Target, a DUF4936 family protein from Betaproteobacteria: MRELFIYYRIEVAGAASALAAAQAFQQRLRDRHPGLTARLLRRPDDPTAHANDTQTWMEIYSFDDAGICAALQADIESEAAALATFMRGTRHTEVFVPCAS

Starting minibinder, 63 residues: MSKKEEEEEEELEQELEDLAWQMIDVMDELRQEEGQEDGQAQNNPEIRELYQRYAELRARLRS

In silico complex, binder last:
Amino acid sequence: MRELFIYYRIEVAGAASALAAAQAFQQRLRDRHPGLTARLLRRPDDPTAHANDTQTWMEIYSFDDAGICAALQADIESEAAALATFMRGTRHTEVFVPCAS
Amino acid sequence: MSKKEEEEEEELEQELEDLAWQMIDVMDELRQEEGQEDGQAQNNPEIRELYQRYAELRARLRS
Repeated sequence: MRELFIYYRIEVAGAASALAAAQAFQQRLRDRHPGLTARLLRRPDDPTAHANDTQTWMEIYSFDDAGICAALQADIESEAAALATFMRGTRHTEVFVPCAS
Repeated sequence: MSKKEEEEEEELEQELEDLAWQMIDVMDELRQEEGQEDGQAQNNPEIRELYQRYAELRARLRS
């Protein structure tokens, strides 16, 4: 059962607009993919917020029955393009599967 | 739902978030210190241990 953990940095100046964009695209993904769990988190007490004017965000995706297939992962990445103008640096994606099942 | 059950769910949710951020911190450190490419995190034993704990805790919330 494949899960996605994704992290990146968002410029503080655009964070409200980025949040609206991310919430909207995650809702579109949920609407298109019944069974998708999509979470959006911001690092609390981020020490770089003052020094670099950025926040660290994380997205977590799972799909209960089959896991995140390649087509779903591609759809997530297509939607996430909406965040590109708000990001500093790159979007880091990691894939996890349980060792024993 | 009782107030105790609601508090237990909040504690589990906070533990899940803490584990997920610990995973991110280790991933980011490996990328910076060792030049690890994206997509290799599951091969790291510390990250795998954190993910297993995350997956077990999440299963309790969904039960």

The site lies mostly on the target's strands, where Phe5, Tyr7, Leu41, Met58 and Phe96 offer hydrophobic surface among the charged Glu3, Arg39, Arg43 and Glu94. The binder meets it with two helices and the loop between them. All structures and effects on binding described here come from computation rather than experiment. Each step makes one or more swaps in the template, the best binder design so far.

In step 1, E33S leaves the predicted interaction with the target essentially unaffected. Neither glutamate nor serine at this helix 1 position makes a lasting contact, and the starting design remains the template.

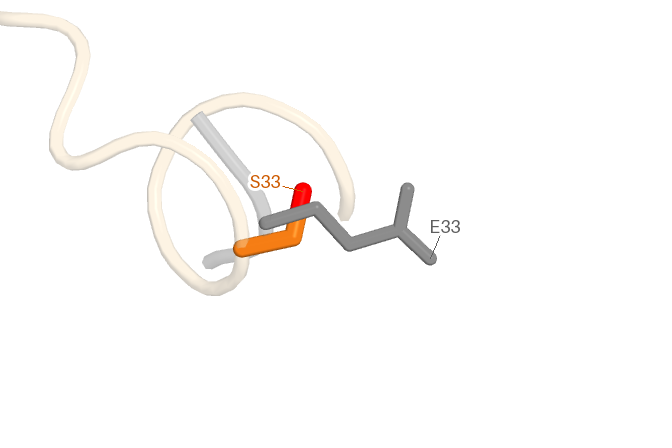
E33S, with the old side chain gray and the new one orange; target residues, blue in other close-ups, are too distant to appear. These views use one predicted model apiece and draw its polar contacts as dashes; the text goes by what most predictions agree on, which may be fewer bonds.

Step 2 sets E17V/M23I/D38Y/G39N against the template, and its predicted binding is inferior. In helix 1, Val17 cannot keep the salt bridge to target Arg39, and Ile23 loses target Phe5. In the loop, Tyr38 gives up the hydrogen bond to target His92, and the backbone of residues 39 to 41 releases target Glu94. Glycine may permit a loop shape that asparagine resists, although no swap is isolated.

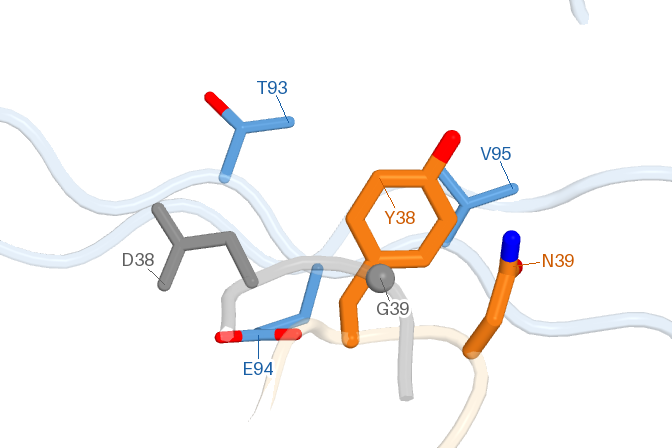
D38Y/G39N near target Thr93, Glu94 and Val95, with the old binder laid onto the new pose.

The computed affinity of R58A, in step 3, comes out even, so the template stays. Helix 2 loses its salt bridges to target Glu3 and Asp64, while binder Tyr54 gains contact with target Ile60. Either the bridges contribute little or the new packing offsets them.

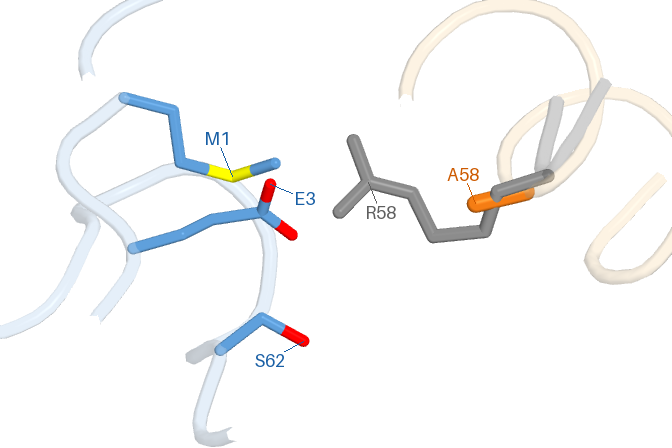
R58A beside target Met1, Glu3 and Ser62.

In step 4, E13R/L16D/W21Y/R31Y is predicted to compromise affinity severely. Binder Trp21 spans target Leu41 to Pro44 and Thr56 to Met58, whereas the smaller tyrosine retains only Leu41 and Pro44. Binder Asp16 takes over the bridge to target Arg39 from position 13, and Tyr31 hydrogen-bonds to target Glu94 instead of Tyr7 and His92. Since the polar contacts are partly replaced, the lost indole packing is a plausible cause.

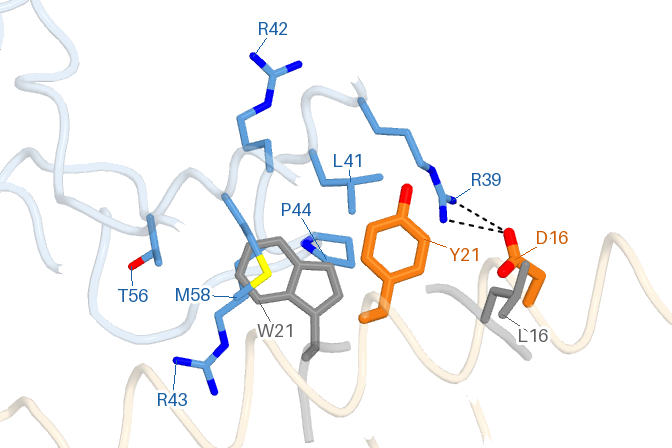
W21Y/L16D among target Arg39, Leu41, Pro44 and Met58.

Step 5, A41G, is modelled as an equally effective binder and is not adopted. Removing this loop methyl group ends its packing against target Glu94 and Phe96, but the backbone hydrogen bond to Glu94 survives, suggesting that the methyl itself is dispensable.

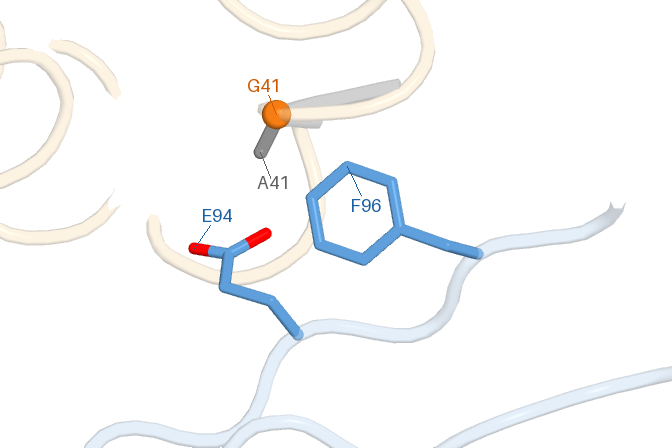
A41G beside target Glu94 and Phe96.

With R62K in step 6, the modelled interaction is unaffected and the template stands. Lysine at the end of helix 2 only grazes target Asp64, the arginine's salt-bridge partner, while binder Asp28 gains a bridge to target Arg9.

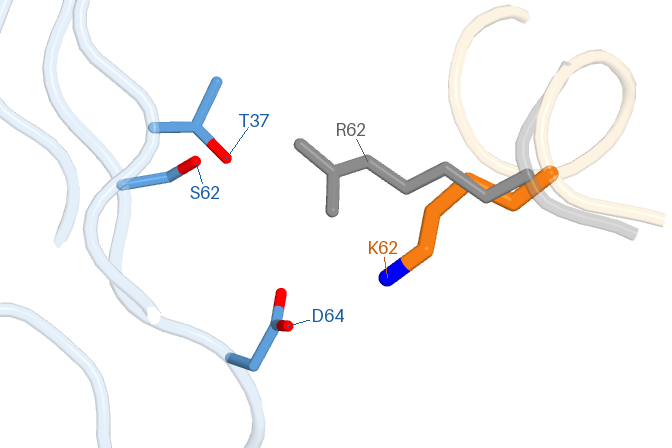
R62K near target Thr37, Ser62 and Asp64.

Step 7 compares A20V/R31M/R58M/R62S with the template, and predicted binding is far inferior. Binder Met31 cannot keep arginine's hydrogen bonds to target Tyr7 and His92. Binder Val20 reaches target Leu41, but neighbouring Trp21 loses target Thr56 and Trp57, perhaps displaced by the branched side chain. The helix 2 salt bridges also vanish, but their loss is tolerated in step 3, which points toward the helix 1 swaps.

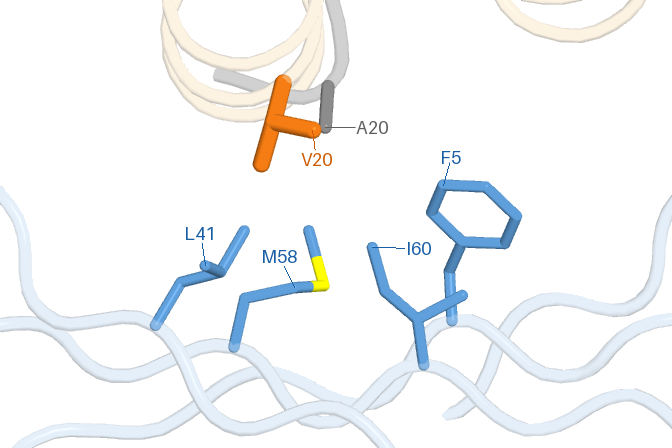
A20V among target Phe5, Leu41, Met58 and Ile60.

In step 8, the predicted affinity of A20Q/M23W/I24M/Q40V comes out far behind. Helix 1 finds new partners: Gln20 moves from target Met58 to Ile60, Trp23 adds target Met58, and Met24 adds target Arg43 and Thr56. However, binder Glu17 leaves target Leu41, and loop residues 40 and 41 lose their backbone hydrogen bonds to target Glu94. The extra packing apparently cannot make up for these losses.

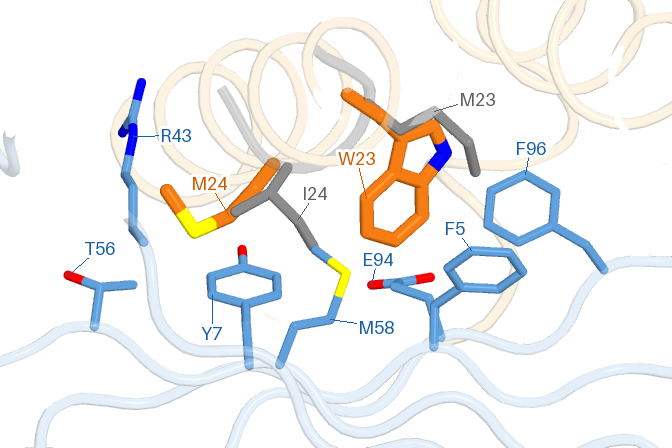
I24M/M23W against target Phe5, Tyr7, Arg43, Thr56, Met58 and Phe96.

The Q42V swap of step 9 is expected to spare affinity, and the template is unchanged. Valine in this loop position rests on target Phe96 as glutamine does, so the amide seems unnecessary.

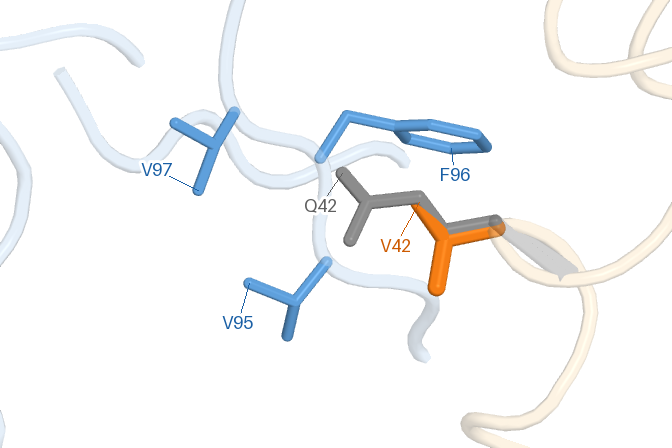
Q42V beside target Val95, Phe96 and Val97.

Step 10, I24Y, is predicted to be a stronger binder and becomes the template. Isoleucine at this helix 1 position touches target Tyr7 and Met58; tyrosine keeps both and extends to Arg43 and Thr56. The ring probably fills this patch more completely, and aromatic faces generally pair well with arginine. Binder Tyr54 also gains target Ile60. The improvement comes despite binder Ala20 and Asp28 losing their packing and Arg31 its hydrogen bond to target His92.

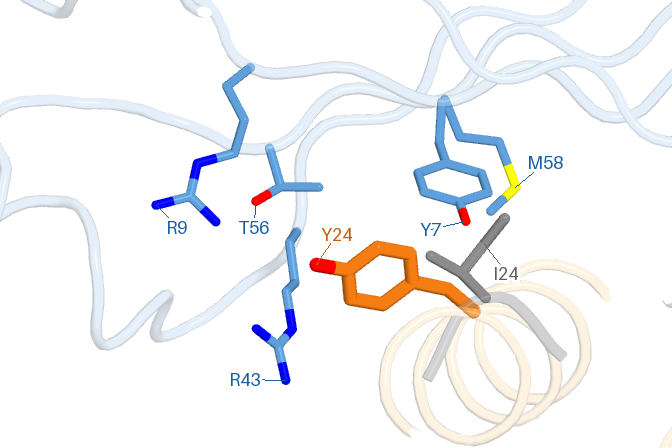
I24Y among target Tyr7, Arg9, Arg43, Thr56 and Met58.

With Y24D/D28A/R48M/Y54N in step 11, the predicted interaction suffers greatly. The variant cannot be placed reliably on the target, so its contacts are unknown. In the template, Tyr24 covers the patch around target Met58 and Tyr54 lies on target Phe5 and Ile60; small polar replacements would presumably cover both poorly.

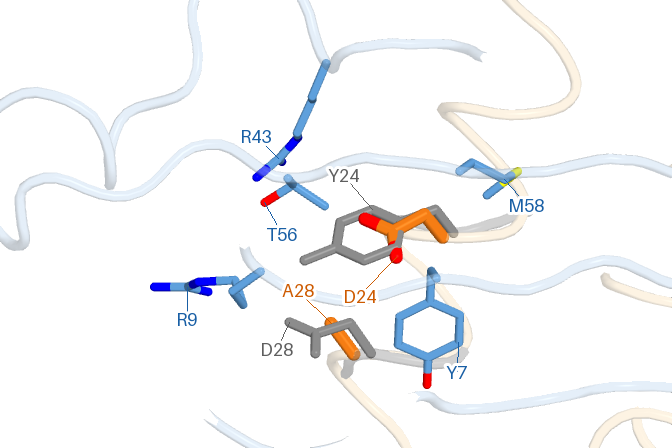
Y24D/D28A, laid onto the earlier design's pose, near target Tyr7, Arg9, Arg43, Thr56 and Met58.

Step 12 sets Q52E against the template, and computed binding is indistinguishable. Glutamate in helix 2 keeps the packing against target Cys99 and adds a hydrogen bond to its backbone, perhaps repaying only the cost of desolvating a charge. The swap is not kept.

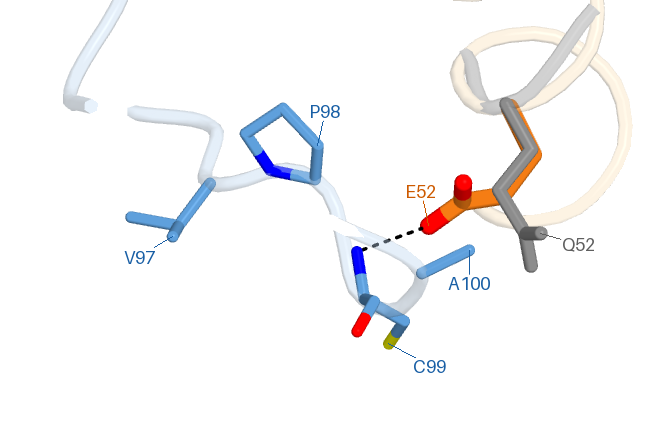
Q52E beside target Val97, Pro98, Cys99 and Ala100.

In step 13, the modelled affinity of E13D/E17D/W21F/Q52N comes out behind. The bridge to target Arg39 passes from binder position 13 to Asp17, and the shorter Asn52 scarcely reaches target Cys99. Binder Phe21 retains much of tryptophan's footprint but loses target Thr56 and Trp57. As in step 4, a smaller ring accompanies a decline, though neither step isolates it.

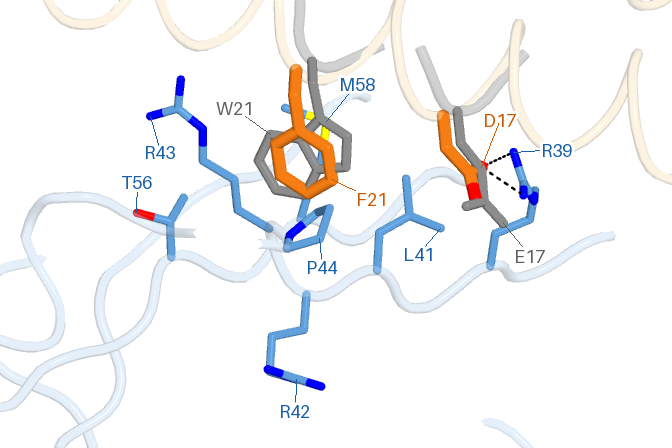
W21F/E17D near target Arg39, Leu41, Arg43, Pro44, Thr56 and Met58.

The R48Q swap in step 14 is predicted to spare affinity, leaving the template as it is. This helix 2 arginine merely brushes target Val97 to Cys99, so little is lost when glutamine makes no stable contact.

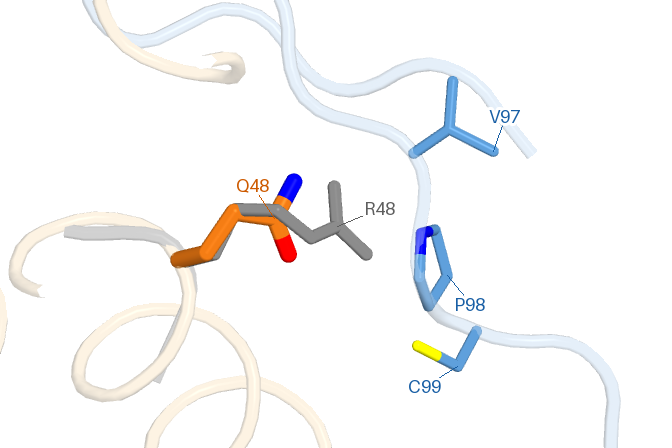
R48Q near target Val97, Pro98 and Cys99.

Step 15, G39Y/A41T/Y51V/R58H, is modelled as a much weaker binder. In helix 2, Tyr51 hydrogen-bonds to target Glu3 and lies against Phe5 and Phe96 to Pro98, whereas valine reaches only Phe96. Binder His58 forfeits the salt bridge to target Glu3. In the loop, Thr41 offers target Glu94 a side-chain hydrogen bond, but the backbone bonds from positions 39 and 41 disappear, and Asp38 leaves target His92. Damage to either region could explain the decline.

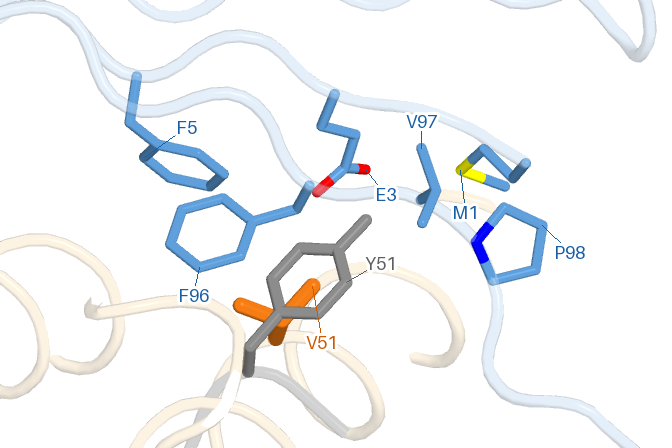
Y51V among target Glu3, Phe5, Phe96, Val97 and Pro98.

With L16I/A41S/N43Y/R48Q in step 16, the predicted interaction benefits, and all four swaps enter the template. Binder Ser41 preserves alanine's backbone bond and packing while its hydroxyl adds a hydrogen bond to target Glu94. Binder Ile16 and Gln48 only skim the target, Tyr43 makes no lasting contact, and Gln52 gains target Pro98. Serine is the likeliest contributor, although it is not tested alone.

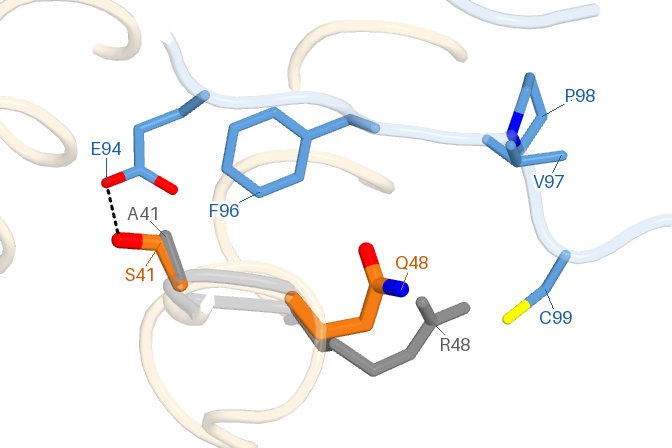
A41S/R48Q beside target Glu94 and Phe96 to Cys99.

Step 17 sets E13A/D38K/S41L/R58Q against the template, and its predicted binding is far inferior. Binder Ala13 loses the bridge to target Arg39, and Lys38 the hydrogen bond to target His92. With leucine at binder position 41, the loop's hydrogen bonds to target Glu94 all disappear, possibly through crowding. Removing the like-charge pairings of binder Asp38 with target Glu94 and binder Arg58 with target Arg39 does not compensate.

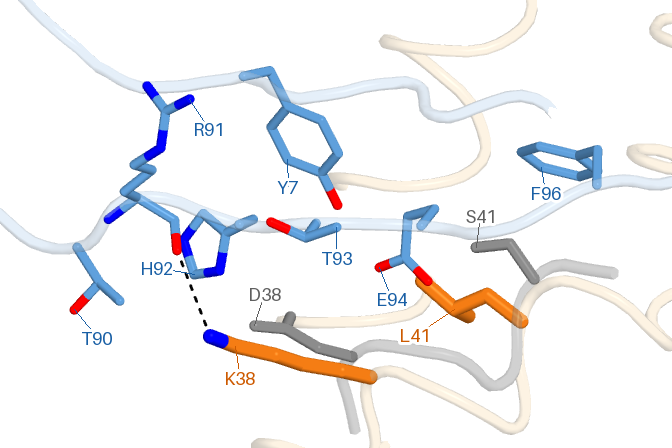
D38K/S41L near target Tyr7, Arg91, His92, Thr93, Glu94 and Phe96.

The best design, predicted to bind far better than the start, is that of step 16, carrying L16I/I24Y/A41S/N43Y/R48Q: MSKKEEEEEEELEQEIEDLAWQMYDVMDELRQEEGQEDGQSQYNPEIQELYQRYAELRARLRS

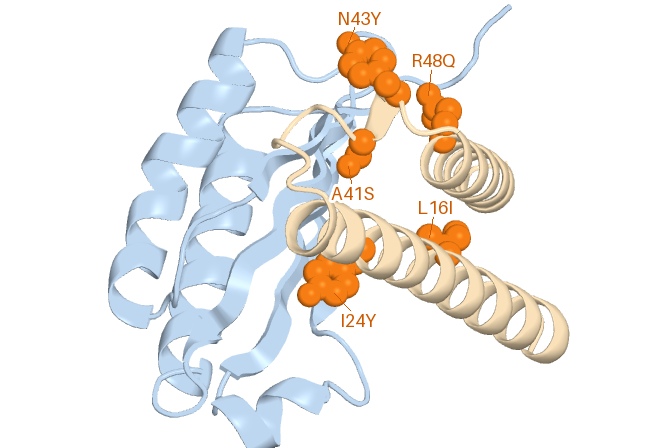
The final complex, with the target pale blue, the binder pale orange and side chains that differ from the start as orange spheres.

The predictions favor large aromatic side chains on both binder helices: Trp21 across target Leu41 to Pro44 and Thr56 to Met58, Tyr24 on target Tyr7, Arg43, Thr56 and Met58, Tyr51 on target Glu3, Phe5 and Phe96, and Tyr54 on target Phe5 and Ile60. Of these, only Tyr24 is supported by a single swap. They also favor a loop that holds target Glu94 through its backbone, with glycine at 39 and a small residue, preferably serine, at 41. Binder Met23 and Met27 add hydrophobic cover, Arg31 and Asp38 hydrogen-bond to target Tyr7 and His92, and a helix 1 carboxylate pairs with target Arg39. Binder positions 33, 42, 48, 52, 58 and 62 tolerate the single swaps tried. The combined swaps argue against shrinking the aromatics, adding bulk at binder positions 20, 39 or 41, or trading the loop's hydrogen bonds for packing elsewhere.